The target was the bacterial ribosomal silencing factor RsfS: MEKIVFLGNAKFLSDQVKIQKIIKKLMDKKAKDIVIIDLRNFNHITDFFIICTCESSNHRKAVIESLEEEMKNLNISILFSDFNPLSQWNVLDLDDVIVHVFEEEARRFYDIEGLWSDAPQIKISENL

The starting binder was a nanobody, numbered here sequentially along its chain: DVQLQESGGGLVQAGGSLRLSCAASGSISDFILVGWWRQAPGKEREFVARIINKRSIKLADSVKGRFTISIDSAENTLALQMNRLKPEDTAVYYCFAKGYNSYWGQGTQVTVSS

Backbone model:
């Protein structure tokens, strides 16, 4: 698995490991268009958003459940997790990292990437 | 151009409660992130509580179990219910909202006496 390195400071070494585990799981579950938004300089709201696209409600469910299991295995606390089959947007809040799992139409509509355009963003290649 | 206005601050005895409200001139539901920060004299502004996507709540460790954050969509307000207040909670409390731009309120003073 390719290492994702955020420039700037050593405080975020544990964040890097958590983010790498999340990204690997998302790729293993075939989530698409994975983006990391670095929010560390934005009033300590959270450290990172991770955004991805799934093709169906069943796909989003599989991704969320797999991430929940992985976080449990790593003893990482989950502050909030939702799955609603009628929703096109689900959230997994891991305190310092928030994972947004979308269907394509909802992702374009809410445009979190545009709302945070001033923050550094990293697009993850699916075949590396 | 959204304006945020806090209210509900004041002087309260330790162990007491206060409810802060933040009114927005635009729809508070349109912001992806809303929250409360506070600043005590001589200290940096610190995180208290936030809501992301109207669903994901985080509170600072120092206020967990004592404070509750909520959105009232009908009143178009962000609220902070503060229970079991301590002198260490004394600060100016600021409402914050993030959409395409970031907005801060003017702040409301909370003073907790022993």
């Amino acid at each position: 698995m390719e290492k994702i390195v955020f420039l700037g400071n050593a405080k975020f070494l544990s964040d890097q490991v958590k983010i790498q585990k999340i990204i690997k799981k998302l790729m293993d579950k075939k989530a698409k268009d994975i983006v990391i938004i670095d929010l560390r300089n934005f009033n300590h709201i959270t450290d990172f958003f991770i955004i991805c696209t799934c093709e169906s409600s069943n796909h989003r469910k599989a991704v969320i459940e797999s991430l929940e299991e992985e976080m449990k295995n790593l003893n990482i606390s989950i502050l909030f997790s939702d799955f609603n089959p009628l929703s096109q947007w689900n959230v997994l809040d891991l305190d310092d990292v928030i994972v947004h799992v979308f269907e394509e139409e909802a992702r374009r509509f809410y445009d979190i990437e545009g709302l945070w355009s001033d923050a550094p963003q990293i697009k993850i290649s699916e075949n590396l | 151009d959204v304006q945020l206005q806090e209210s509900g601050g004041g002087l309260v005895q330790a162990g007491g409660s206060l409810r802060l409200s933040c009114a927005a001139s635009g729809s508070i539901s349109d912001f992806i992130l809303v929250g409360w920060w506070r600043q005590a004299p001589g200290k940096e502004r610190e995180f208290v509580a936030r809501i992301i996507n109207k669903r994901s709540i985080k509170l600072a460790d120092s206020v967990k179990g004592r404070f509750t954050i909520s959105i009232d969509s009908a009143e178009n307000t962000l609220a902070l219910q503060m229970n079991r207040l301590k002198p260490e909670d004394t600060a100016v409390y600021y409402c914050f909202a993030k959409g395409y731009n970031s907005y801060w309120g003017q702040g409301t003073q909370v003073t907790v006496s022993s």

All structures and outcomes below were predicted rather than measured, and may not reflect real binding.

With N53M in CDR2, the binder was predicted to be about on par with the parent sequence. Neither could be placed on the target with confidence, so the exchange of a polar amide for a flexible, nonpolar side chain revealed little about this position. The substitution was not kept.

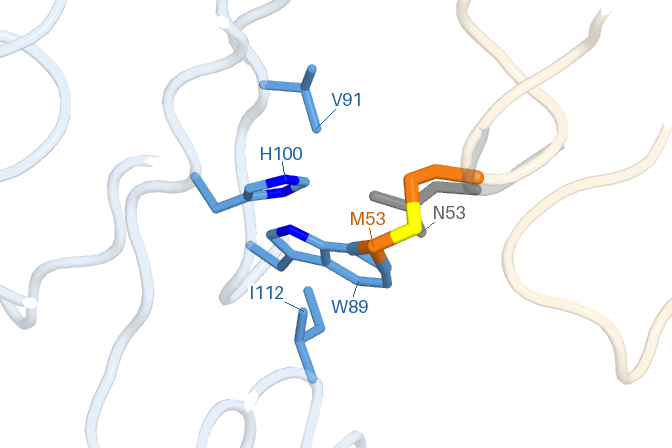
N53M is shown with the old side chain in gray, the new one in orange and target residues W89, V91, H100 and I112 in blue. The close-ups each come from a single predicted structure, whose polar contacts are dashed; some don't hold up in repeat predictions, and the text doesn't count them.

The Y100L substitution in CDR3 left the modelled complex about as it was. The binding geometry remained uncertain with either the aromatic tyrosine or the aliphatic leucine, and no contact could be assigned to either. The binder retained Y100.

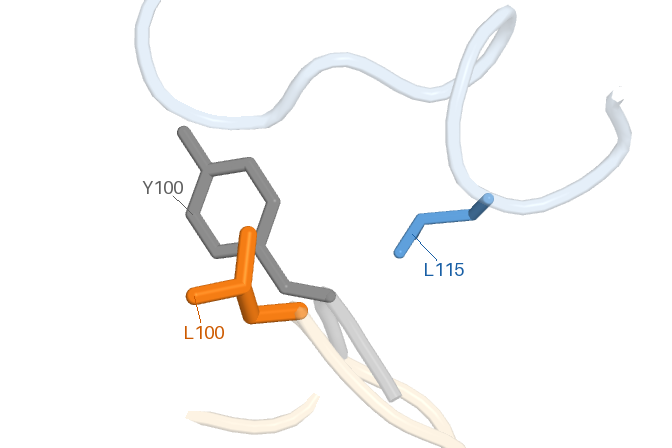
Y100L is shown with target L115, the old binder overlaid on the new pose.

L33V, in CDR1, improved predicted binding. The nanobody now adopted a well-defined position on the target, with binder V33 resting against target I45. Valine is shorter than leucine and branches closer to the backbone, which may have let the two surfaces fit together more easily, although there was no reliable earlier structure for comparison. This variant became the parent sequence.

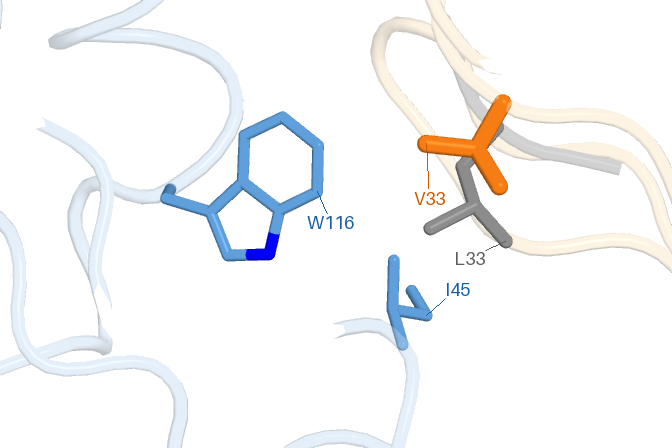
L33V is shown with target I45 and W116.

As a result of K98R in CDR3, computed affinity toward the target rose. The lysine had formed a hydrogen bond to the backbone of target L115 and lain against target W116. Arginine preserved both interactions and added a salt bridge to target D118. Its longer reach and broad guanidinium group probably allowed it to engage the backbone and the carboxylate at once. K98R was carried forward.

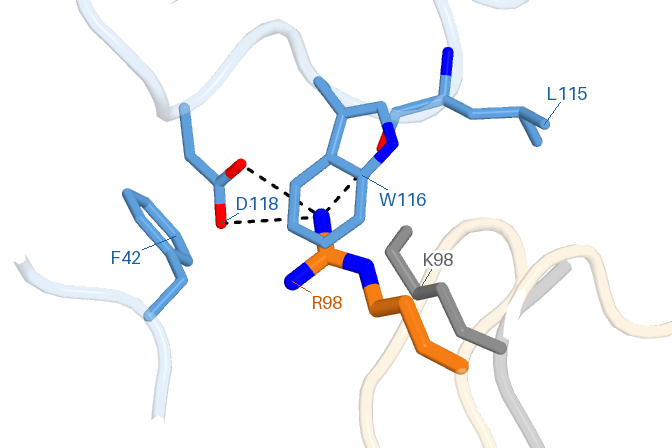
K98R is shown with target F42, L115, W116 and D118.

For the R50G variant, binding was expected to be far weaker than that of the parent sequence. Binder R50, in CDR2, had donated a hydrogen bond to the backbone of target I45 and paired with the negative charge of target D93. Glycine has no side chain to do either, and the variant could no longer be positioned reliably. The arginine appeared to act as an anchor, and it was retained.

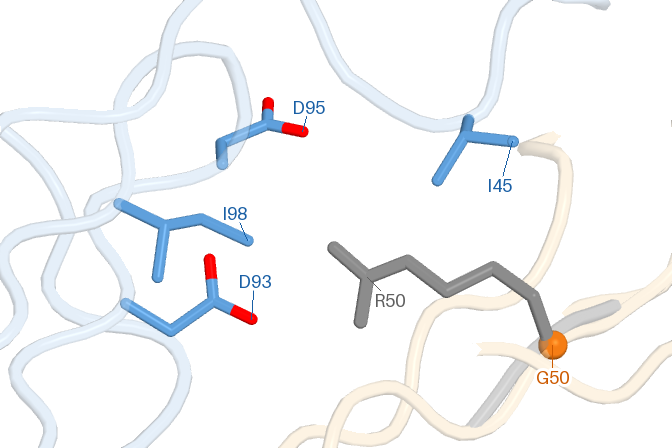
R50G is shown with target I45, D93, D95 and I98, the variant overlaid on the earlier design's pose.

With I52Q, also in CDR2, the nanobody was likely a much poorer binder than the parent sequence. The isoleucine had nestled against target I45 and F49, whereas with glutamine no dependable binding geometry emerged. An amide buried among hydrophobic side chains gives up its hydrogen bonds to water without finding replacements, which plausibly accounted for the loss. The substitution was discarded.

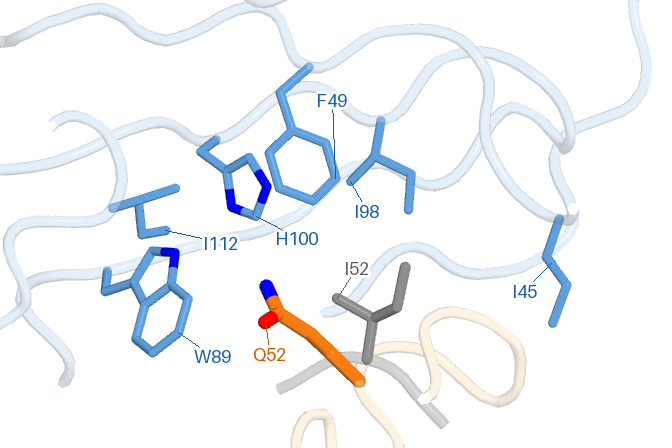
I52Q is shown with target I45, F49, W89, I98, H100 and I112.

Owing to G99R in CDR3, the modelled complex weakened. The glycine had only grazed target L115, and arginine made fuller contact with it, but the neighboring binder residue Y100 lost its hydrogen bond to target D111. The larger residue may have shifted the loop, buying local contact at the cost of a directional interaction. Glycine stayed.

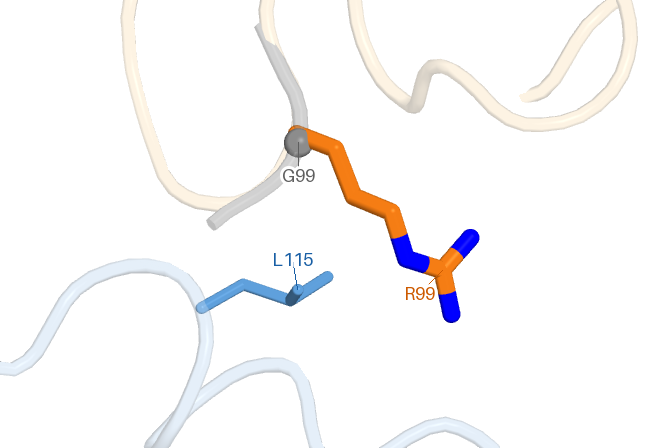
G99R is shown with target L115.

N53A strengthened predicted binding. Asparagine and alanine both lay against target W89. Elsewhere, binder V33 gained contact with target W116, while binder I32 parted from target I112. A methyl group can meet an indole ring without burying polar atoms, and its small size may have let the interface settle differently. Methionine had made no evident difference here, but it had been tried before the binder had a defined pose. N53A joined the parent sequence.

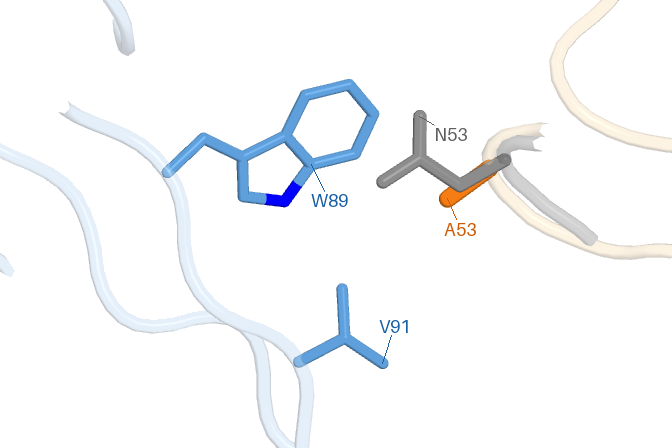
N53A is shown with target W89 and V91.

With A53W at the same position, computed affinity fell sharply. Tryptophan touched more of the target than alanine had, reaching D82 and V91 as well as W89. However, binder I52 lost contact with target F49, and binder R55 lost its hydrogen bond to the backbone of target W89. The bulky ring seemed to wedge its CDR2 neighbors away from their partners, and alanine was retained.

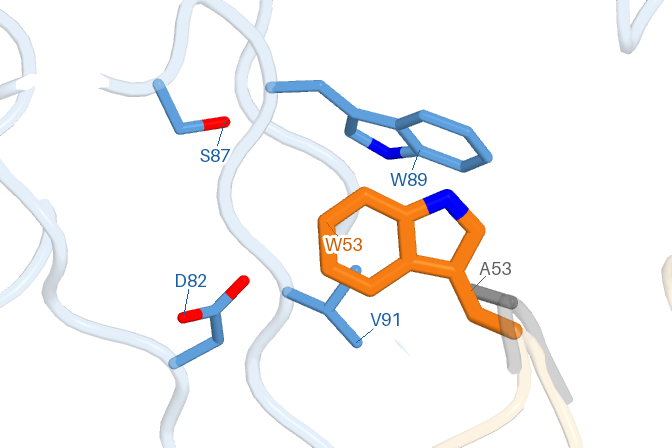
A53W is shown with target D82, S87, W89 and V91.

The R50K variant was expected to bind far more weakly than the parent sequence. Lysine kept the positive charge but not the salt bridge to target D93, instead lying against target I45 and hydrogen bonding to the backbone of target H44 and I45. Binder K58 took over the pairing with D93, and binder I32 and R55 gained contact with target I112 and W89, respectively. Meanwhile, the binder's framework residue W37 lost its hydrogen bond to the backbone of target N43 and its contact with I45, and binder V33 left target W116. Together with R50G, this suggested that the site needed arginine's shape as well as its charge. R50 remained.

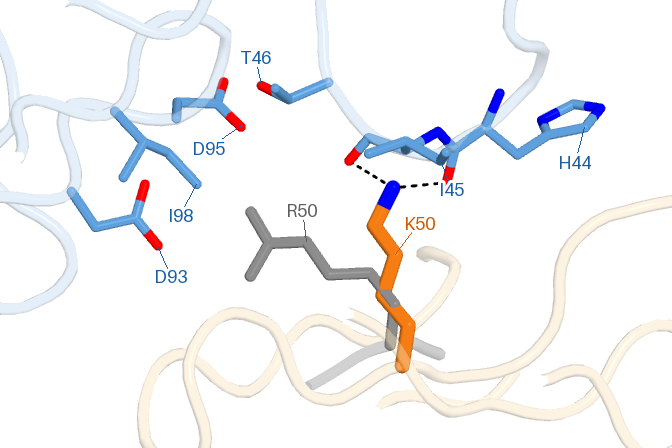
R50K is shown with target H44, I45, T46, D93, D95 and I98.

With R55S in CDR2, the binder was likely poorer than the parent sequence. The arginine had lain along target F80 and D82, formed a salt bridge with D82 and donated a hydrogen bond to the backbone of target W89. Serine kept only the contact with F80, presumably because it was too short to reach the polar partners and had no charge to offer. It was not adopted.

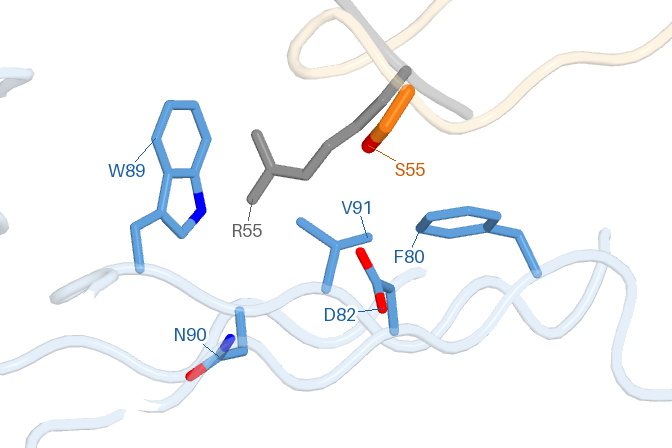
R55S is shown with target F80, D82, W89, N90 and V91.

Owing to S56Q, also in CDR2, the predicted complex weakened greatly. The serine had sat against target F80 and D93 and formed a hydrogen bond to D93. Glutamine still touched both and extended to target V91, but the hydrogen bond disappeared, as did the contact between binder I52 and target I98. The site apparently suited a short hydrogen bond donor and had little room for a longer one. Serine was kept.

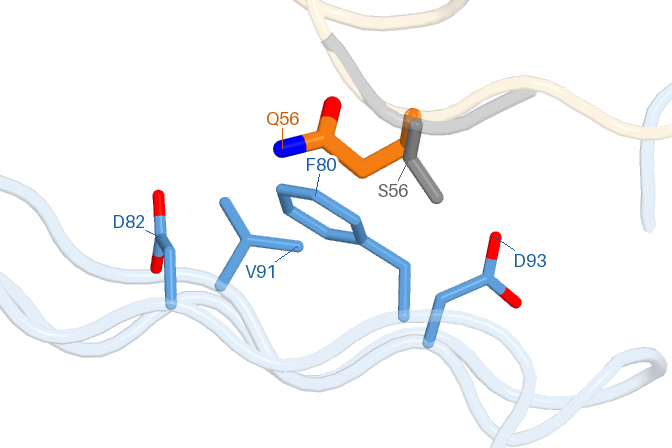
S56Q is shown with target F80, D82, V91 and D93.

V33L and R98K, which together restored the starting residues at these positions, reduced predicted binding. Leucine touched target I45 and W116, just as valine had. Lysine kept the hydrogen bond to the backbone of target L115 and the contact with W116, but gave up arginine's salt bridge to target D118 and its contact with target F42. Binder I52 also drew away from target I45 and I98, and binder F96 from target I45. The loss could not be apportioned between the substitutions, though it agreed with the earlier gain from each opposite change. Neither was kept.

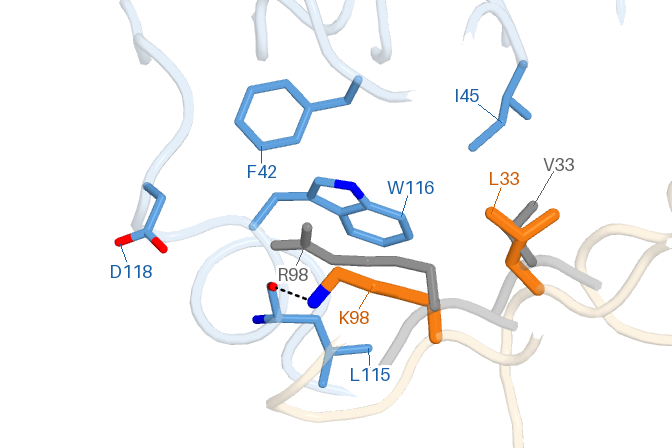
V33L and R98K are shown with target F42, I45, L115, W116 and D118.

As a result of R55W, computed affinity declined. Like serine, tryptophan retained the contact with target F80 but formed neither the salt bridge to target D82 nor the hydrogen bond to the backbone of target W89. Binder I32 regained contact with target I112, without making up the difference. Since a small and a large replacement both fell short, arginine's charge and hydrogen bonding probably mattered more than its bulk. R55 stayed.

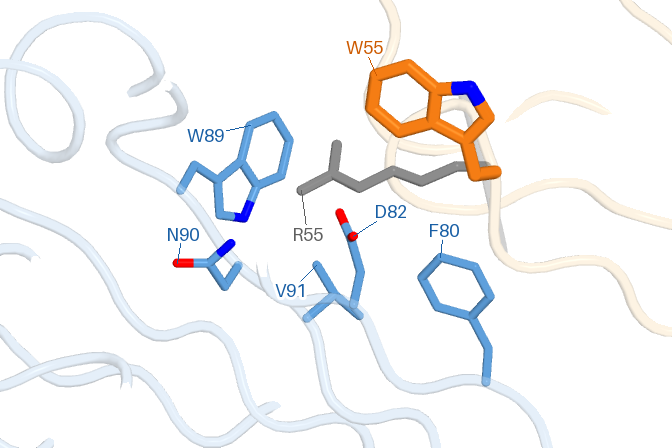
R55W is shown with target F80, D82, W89, N90 and V91.

For the variant combining I32D in CDR1 with I52V in CDR2, binding was expected to be stronger than that of the parent sequence. Binder I32 had rested on target W89 and L115, whereas aspartate formed a hydrogen bond to target W116, whose indole NH is a natural partner for a carboxylate. At binder position 52, valine gave up the contact with target I45 but stayed against target F49 and I98, preserving the nonpolar character that glutamine had lacked. Neither substitution was tried alone, so the gain belonged to the pair, and both were kept.

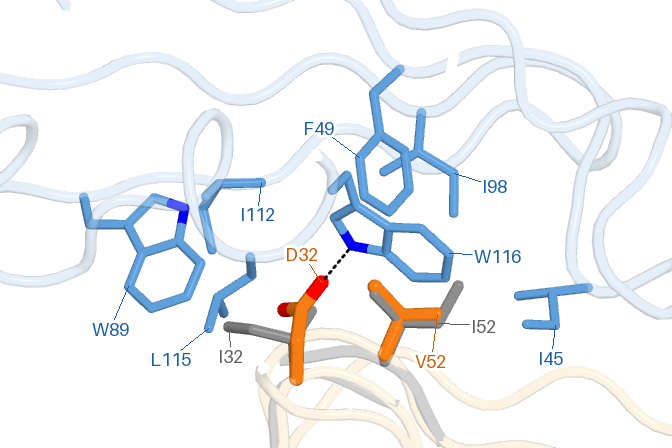
I32D and I52V are shown with target I45, F49, W89, I98, I112, L115 and W116.

The best design overall thus carried I32D, L33V, I52V, N53A and K98R. It had a confidently modelled interface and was predicted to bind far better than the starting nanobody.

Its sequence was: DVQLQESGGGLVQAGGSLRLSCAASGSISDFDVVGWWRQAPGKEREFVARIVAKRSIKLADSVKGRFTISIDSAENTLALQMNRLKPEDTAVYYCFARGYNSYWGQGTQVTVSS

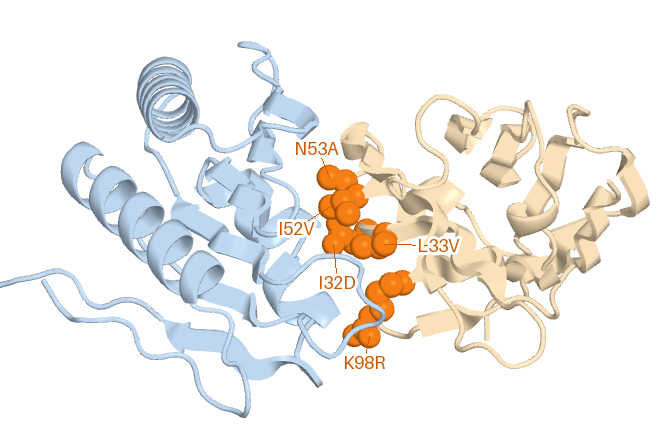
The whole final complex is shown with the target in pale blue, the binder in pale orange and the side chains that differ from the start as orange spheres.

The predictions favored a binder that met this target's acidic residues with arginines: R50 for target D93, R55 for target D82 and R98 for target D118, each also able to hydrogen bond to the target backbone. They favored compact nonpolar side chains on the hydrophobic surface, with V33 against target I45, V52 (or isoleucine) against target F49 and I98, and A53 against target W89. A short donor, S56, suited target D93, and glycine at binder position 99 was compatible with the hydrogen bond from binder Y100 to target D111. Binder D32 supplied an acceptor for target W116, though it was favored only in combination with V52. Binder W37, K58, F96 and W104 also contacted the target but were never varied.

The predictions disfavored replacing the arginines, even with lysine at binder positions 50 and 98, and placing a polar amide at position 52. They also disfavored tryptophan at 53, glutamine at 56 and arginine at 99, each of which touched more of the target while a hydrogen bond at or near that position was lost.